Recognition of a WXG100 protein by an antibody Fv

The target, a bacterial WXG100 family type VII secretion substrate: MAKAIMDPEDVRNFANELGRIHDELQQNLTNLQAKFSALGETWEDQEHEKFAEEFRAGVKGLKRFLEFAGKQVPFLLRKAQRIEDYLKQR

The starting Fv: VH: EVQLLESGGGLVQPGGSLRLSCAASGFIIFLYLMSWVRQAPGKGLEWVSSIGGLGFSTYYADSVKGRFTISRDNSKNTLYLQMNSLRAEDTAVYYCARISLLGTGDPDDEDVWGQGTTVTVSS VL: QAVLTQPASLSASPGASASLTCTLRSGSGAVISIVYWYQQKPGSPPQYLLRYALKDFSQQGSGVPSRFSGSKDASANAGILLISGLQSEDEADYYCMILHNNSLVFGGGTKLTVL

Folding the sequences together gives this model.
Amino acid sequence: MAKAIMDPEDVRNFANELGRIHDELQQNLTNLQAKFSALGETWEDQEHEKFAEEFRAGVKGLKRFLEFAGKQVPFLLRKAQRIEDYLKQR
Amino acid sequence: EVQLLESGGGLVQPGGSLRLSCAASGFIIFLYLMSWVRQAPGKGLEWVSSIGGLGFSTYYADSVKGRFTISRDNSKNTLYLQMNSLRAEDTAVYYCARISLLGTGDPDDEDVWGQGTTVTVSS
Amino acid sequence: QAVLTQPASLSASPGASASLTCTLRSGSGAVISIVYWYQQKPGSPPQYLLRYALKDFSQQGSGVPSRFSGSKDASANAGILLISGLQSEDEADYYCMILHNNSLVFGGGTKLTVL
């Protein structure tokens, strides 16, 4: 069988990095959305309306990445644990 | 359906400890900012603590810093609040809440509150 | 160090409108931006009503009637919850909330009485 066995510590390290990036992005998007909402108090024209539409579309796209990352972190951590368990039985 | 269920409240003496749990169903807690909010008898809502979706960012009200610890367990989809060095002023109903931070218009992302669990700190 | 101030009580007649204010004061001079609103009836947990933000970032809660709406008064640095066509079941405590420096800040609550 020509199947490589991944190093469980490398998988854990990647999962932890992905988790950290997920949380930071969530915080940064939230802060940016609040600042953009505050900006709307002094900027109300057709360009503002178009920018807001595009900004919301971008937020939706980044939300999909947050959902992906959030699902992958626990999956990767479980996978690392299964690999570690397999290696200990050998 | 999306639900939050708190447990672990009770009567405890000053200086004691309790661990609150919040079991989430219908969603994965690490996708959201999860919060503990308390309400003393006859009083308003007071924020206690929040944890970023994957647990790498934690936030505390000044009144509880150093005494309370928010955490999560991935295998149980459960949020926790470890409360140490409890004081009489910590007496409250403790709610678990999911706060929607991004305005996407998706009804599945809106705020959700649990039923609450009562903590009484008394001699 | 942000503080949200709400009037402690408000009364209005059935069928009328109620305007509930939520004023932000802070040492940094923060401008109110996104405001969350919750309803709480005696013996029950808070219930999400809506969040108000710039048009594209506002969100009405599921099952919350359209007679509940949010707005802002920029000159007063205040969020506003408007309830039109008041019904007896609208009698409740109403809380506003903002996210400020990764902290949730709640107002003191307004008890709405429908007479």

The site is a helical surface between target N16 and P74, where polar and charged side chains surround small hydrophobic patches. Every structure and effect on binding below is a computed estimate, presumably reasonable but not measured. Numbering is sequential along each chain and follows no antibody scheme. The starting Fv is the first lead.

1. The first variant carries light-chain L54S+D56S in CDR-L2. The starting Fv has no reliable pose, so the old residues have no assignable contacts. Against the target, the variant is predicted to perform on par with the start, which remains the current lead. Its placement is still uncertain.

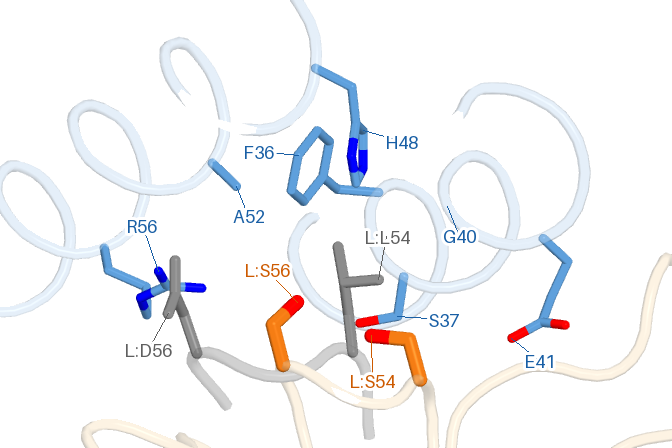
Light-chain L54S+D56S, with old side chains in gray, new ones in orange, and target residues including G40, H48 and R56 in blue. These views use one predicted model apiece and draw its polar contacts as dashes; the text counts only contacts that most of the models share.

2. Heavy-chain L54F+Y59F changes two CDR-H2 residues, also without defined contacts. With this pair included, the binder is expected to outbind the current lead by far, and both swaps are carried forward. A pose emerges in which heavy-chain F54 lies against target G19, H22, G70 and V73, its backbone hydrogen-bonded to target D23, while heavy-chain F59 meets target Q27. Helical glycines plausibly leave room for a flat ring, though this variant cannot apportion the credit.

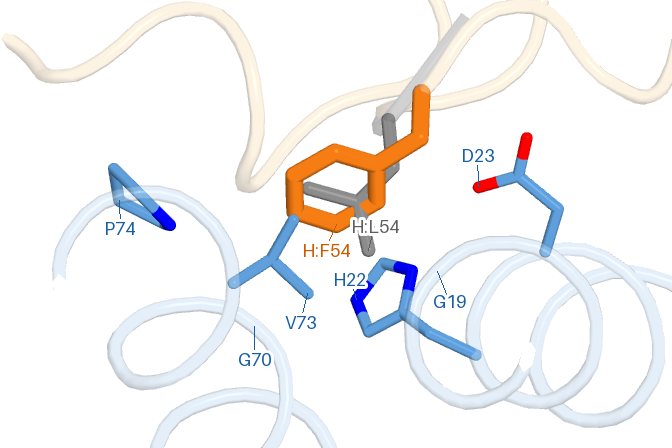
Heavy-chain L54F among target G19, H22, D23, G70 and V73.

3. Heavy-chain G52S replaces a glycine that grazes target D23. When the swap goes in, predicted affinity rises, and the variant becomes the current lead. The serine rests on and hydrogen-bonds to D23, although packing on target Q27 is lost elsewhere. A small side chain probably fills a gap or steadies the loop.

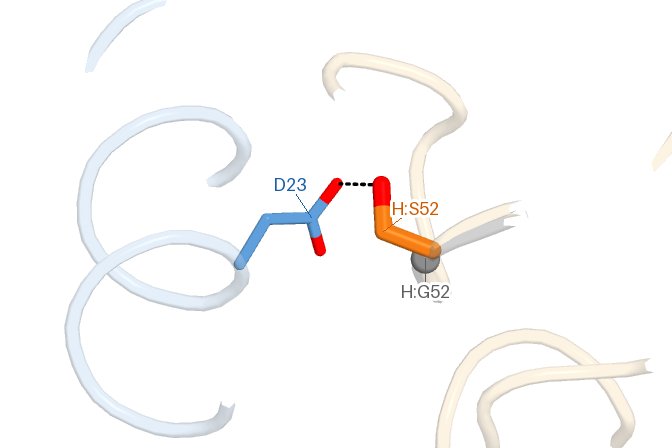
Heavy-chain G52S beside target D23.

4. Heavy-chain F56Q replaces a ring lying across target N16, G19, R20 and D23. The variant is modelled to perform worse than the current lead. Glutamine keeps the R20 and D23 contacts, including a backbone hydrogen bond, but leaves N16 and G19. The flexible amide seems to cover this helix less well.

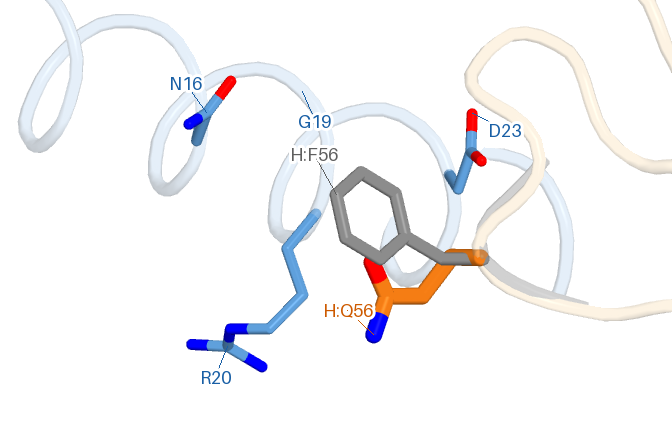
Heavy-chain F56Q with target N16, G19, R20 and D23.

5. Heavy-chain S52R + light-chain L54F alters the serine bonded to target D23 and a leucine touching target G40 and H48. With both included, the binder is expected to fall far short of the current lead. The arginine moves to target Q26 and Q27, and the phenylalanine meets target F36, S37, H48 and A52. Heavy-chain G53 and F56 both lose contacts with D23, which suggests that arginine crowds CDR-H2, although neither swap is isolated.

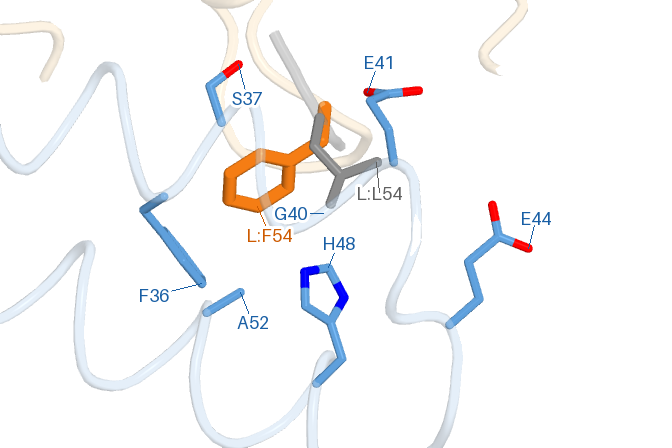
Light-chain L54F near target F36, S37, G40, H48 and A52.

6. Heavy-chain F59Y + light-chain D56S changes a ring that skims target Q27 and an aspartate that lies against target R56 with a backbone hydrogen bond. When these go in, predicted affinity holds, and the current lead stays. The tyrosine hydrogen-bonds to Q27, while the serine only brushes target E49, A52 and R56. The effects may cancel, or both may be small.

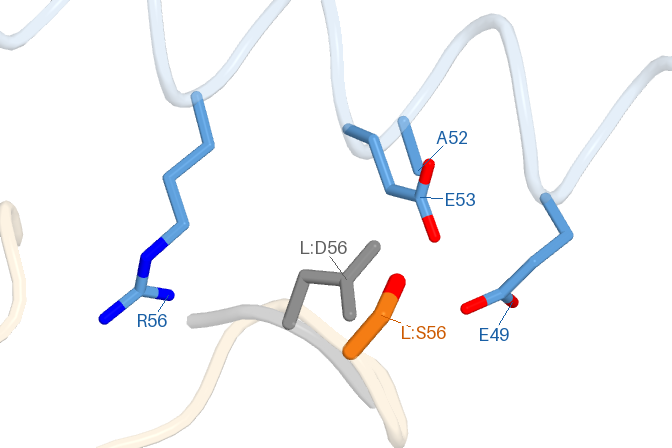
Light-chain D56S near target E49, A52, E53 and R56.

7. Light-chain D56S now comes alone, replacing the same partner of target R56. The variant is predicted to perform on par with the current lead and is not kept. Here the serine retains the backbone bond to R56 and adds hydrogen bonds to target E49. The carboxylate appears dispensable, and by inference heavy-chain F59Y is nearly neutral too.

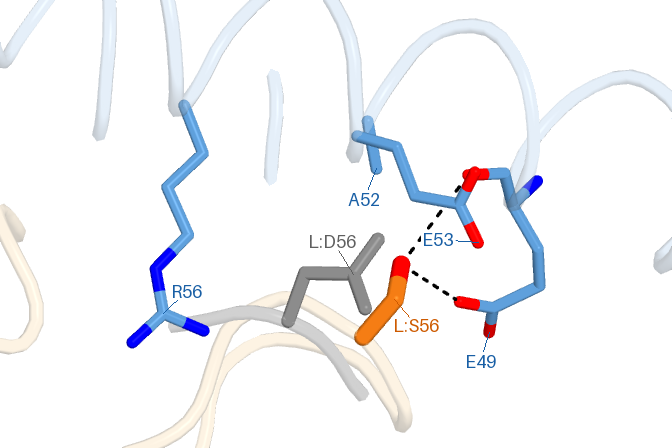
Light-chain D56S alone, with target E49, A52, E53 and R56.

8. Heavy-chain I29V+L33A trims two CDR-H1 residues, the first without stable target contact and the second just reaching target Q26. With the pair included, the binder is expected to outbind the current lead, and takes its place. Neither new residue gains a contact, but heavy-chain L31 now sits against target G70. The smaller side chains may let the loop settle, though their own contacts explain nothing.

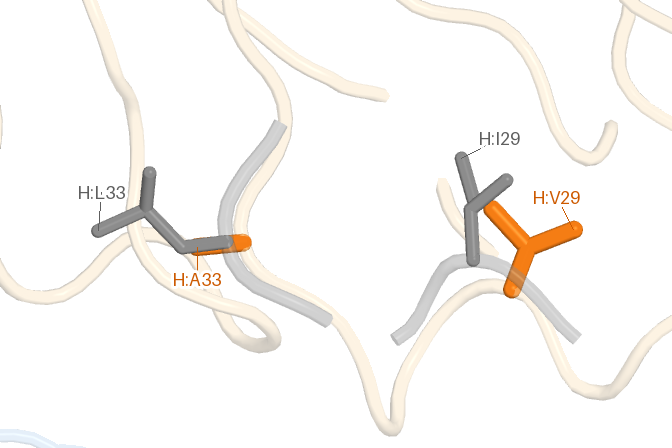
Heavy-chain I29V+L33A, with no target residue near enough to draw.

9. Light-chain I32L+L54H changes an isoleucine at the fringe of target A38 and E41 and the leucine on target G40 and H48. With these swaps, computed affinity holds, and the current lead stands. Both new residues keep the old contacts, suggesting some tolerance at this end of the site.

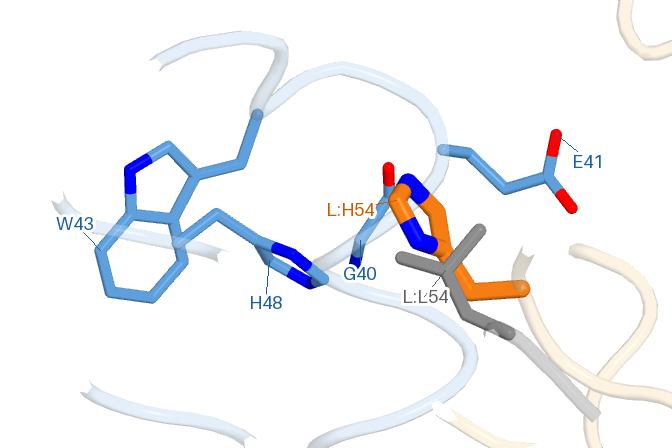
Light-chain L54H near target G40, E41, W43 and H48.

10. Heavy-chain F54Y adds a hydroxyl to the ring seated among target G19, H22, D23, G70 and V73. The variant is predicted to perform worse than the current lead. Tyrosine hydrogen-bonds to the G70 backbone but gives up packing on G70 and V73, and heavy-chain L31 also leaves G70. The polar bond apparently does not repay the lost nonpolar fit.

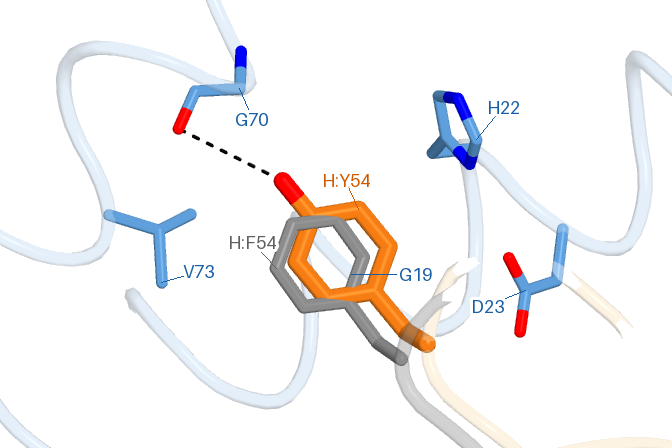
Heavy-chain F54Y among target G19, H22, D23, G70 and V73.

11. Heavy-chain F54L returns the same ring, with the same partners, to the starting leucine. As long as it is included, the binder is expected to underperform the current lead. Leucine reaches target V73 but not G70, and heavy-chain F30, L31 and G53 each lose a contact. The phenyl ring seems to bridge the two target glycines and help seat its neighbours.

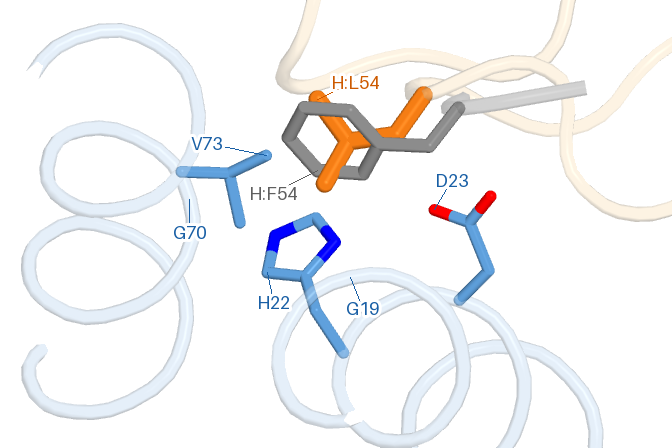
Heavy-chain F54L among target G19, H22, D23, G70 and V73.

12. Heavy-chain A33Q+G53R replaces an alanine grazing target Q26 and a glycine whose backbone bonds to target D23. When both go in, predicted affinity falls steeply. The glutamine finds no lasting contact, while the arginine leans on and hydrogen-bonds to target H22. Despite new bonds elsewhere, heavy-chain F30 and L31 leave target G70, and L31 loses its backbone bond to Q26. Added bulk at either position may displace CDR-H1.

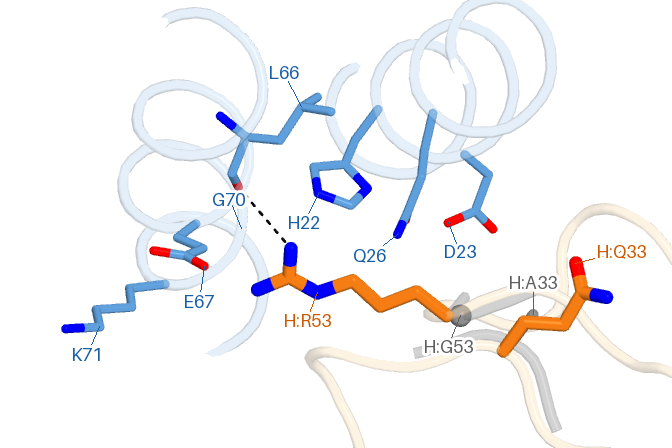
Heavy-chain A33Q+G53R near target H22, D23, Q26 and G70.

13. Heavy-chain F54L + light-chain I34D changes the ring spanning target G19 and G70 and an isoleucine on target Q33, A34 and S37. The variant is modelled to perform worse than the current lead. Leucine again misses G70, and aspartate trades packing for hydrogen bonds to Q33 and S37. Since F54L is unfavorable alone, the part played by I34D is unclear.

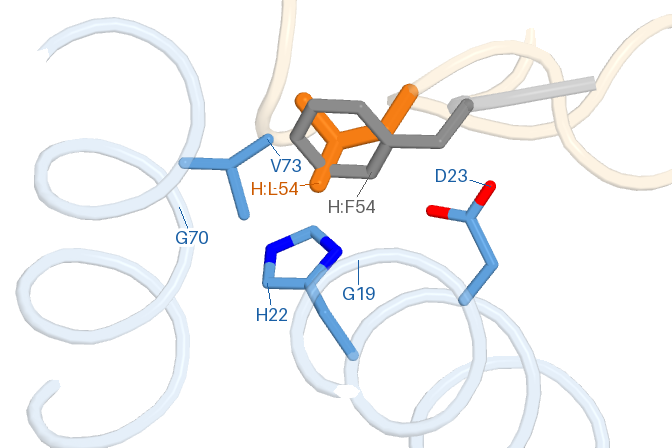
Heavy-chain F54L with target G19, H22, D23, G70 and V73.

14. Heavy-chain F56Q + light-chain F57Y alters two rings, the first on target G19, R20 and D23, the second on target Q33, F36, F55 and R56. With both included, the binder is expected to track the current lead closely, and neither is kept. Glutamine again loses G19, while tyrosine hydrogen-bonds to Q33 but leaves F36 and F55. That bond and new light-chain backbone bonds to target S37 may offset the cost that F56Q shows alone in an earlier lead.

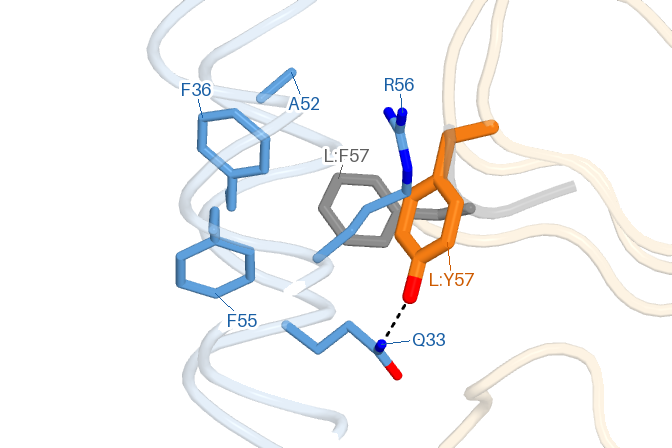
Light-chain F57Y among target Q33, F36, F55 and R56.

15. Heavy-chain G103E+T104S lies in CDR-H3, where the glycine makes a backbone bond to target Q33, and the threonine makes one to target R56 while touching K60 and K63. With these swaps, predicted affinity holds, and the current lead is unchanged. Glutamate preserves the Q33 bond, plausibly because it needs only backbone. Serine keeps just K63, so the threonine's other contacts seem replaceable.

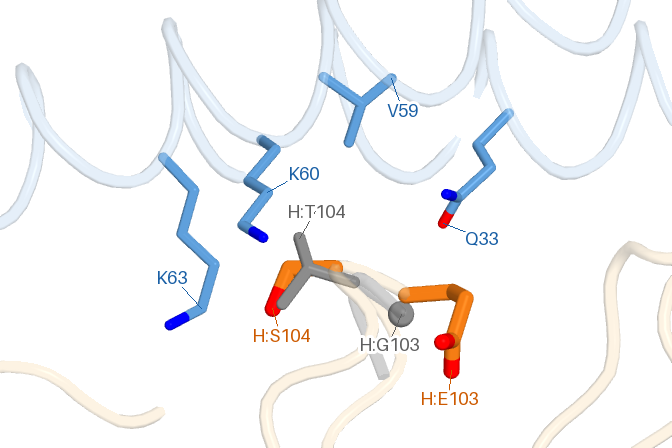
Heavy-chain G103E+T104S near target Q33, V59, K60 and K63.

16. Heavy-chain G53S+F56M changes two residues with backbone bonds to target D23, the ring also covering target G19 and R20. The variant is predicted to perform worse than the current lead. Both bonds survive and serine adds one to target Q26, but methionine misses G19. Losing the ring is a plausible cause, as with F56Q, though serine may share the blame.

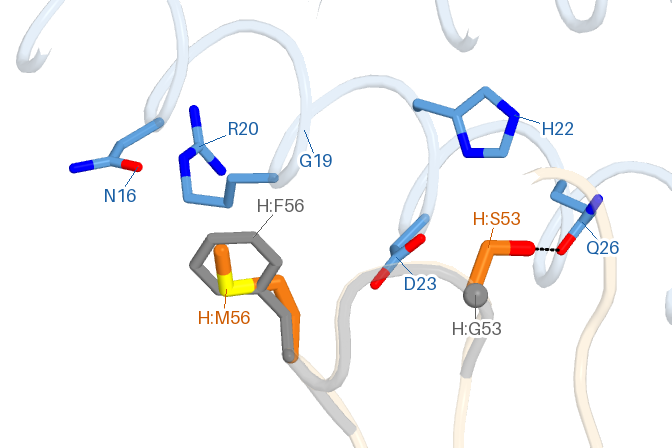
Heavy-chain G53S+F56M near target G19, R20, D23 and Q26.

17. Heavy-chain S52A removes the hydroxyl bonded to target D23. With it included, the binder is expected to stay level with the current lead, which is retained. Alanine still rests against D23, so serine's advantage over glycine probably owes more to having a small side chain than to the hydrogen bond.

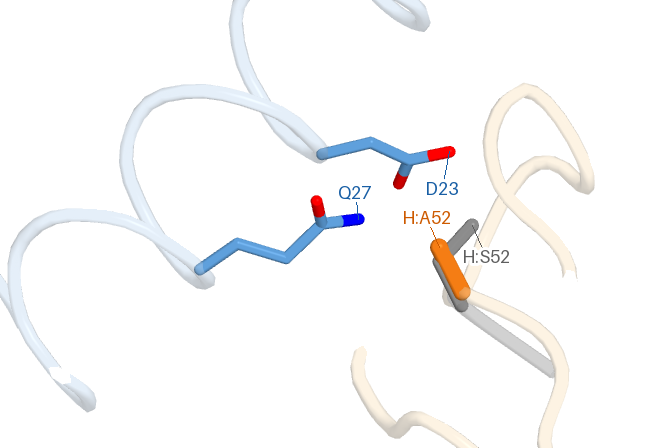
Heavy-chain S52A beside target D23 and Q27.

The best design overall is variant 8, which carries heavy-chain I29V+L33A+G52S+L54F+Y59F and the starting light chain. Its interface is confidently modelled, and it is predicted to bind far better than the start.

Its sequence: VH: EVQLLESGGGLVQPGGSLRLSCAASGFIVFLYAMSWVRQAPGKGLEWVSSISGFGFSTFYADSVKGRFTISRDNSKNTLYLQMNSLRAEDTAVYYCARISLLGTGDPDDEDVWGQGTTVTVSS VL: QAVLTQPASLSASPGASASLTCTLRSGSGAVISIVYWYQQKPGSPPQYLLRYALKDFSQQGSGVPSRFSGSKDASANAGILLISGLQSEDEADYYCMILHNNSLVFGGGTKLTVL

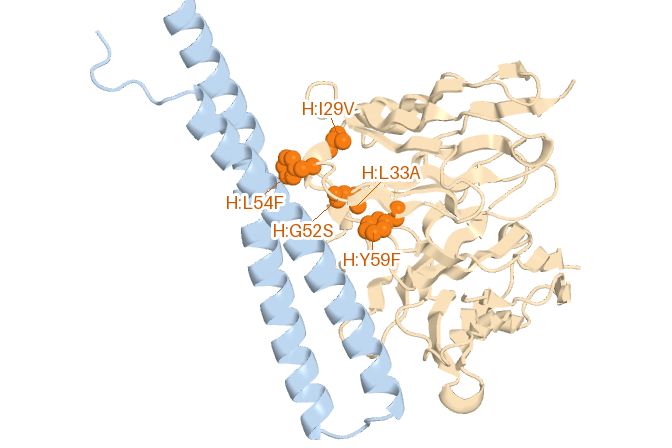
The final complex, with the target in pale blue, the binder in pale orange, and side chains that differ from the start as orange spheres.

The predictions favor a binder anchored by CDR-H2, with the backbone of heavy-chain residues 53 to 56 hydrogen-bonded to target D23. Heavy-chain 54 prefers phenylalanine, spanning target G19 and G70, to leucine or tyrosine. Phenylalanine is also the safest choice at heavy-chain 56, and heavy-chain 52 suits a small residue such as serine or alanine. In CDR-H1, heavy-chain V29 and A33 are favored as a pair, with F30 and L31 lying against target G70.

CDR-H3 and the light chain extend the modelled interface through hydrophobic contacts from heavy-chain L101 and L102 and light-chain I34 and F57. Salt bridges join heavy-chain D109 to target K63 and light-chain K72 to target E41, though no variant tests them. Heavy-chain 59, 103 and 104 and light-chain 32, 54 and 56 appear to tolerate some change. The predictions argue against trading close aromatic packing in CDR-H2 for an extra hydrogen bond and, on the evidence of paired swaps only, against arginine at heavy-chain 52 or replacing heavy-chain G53.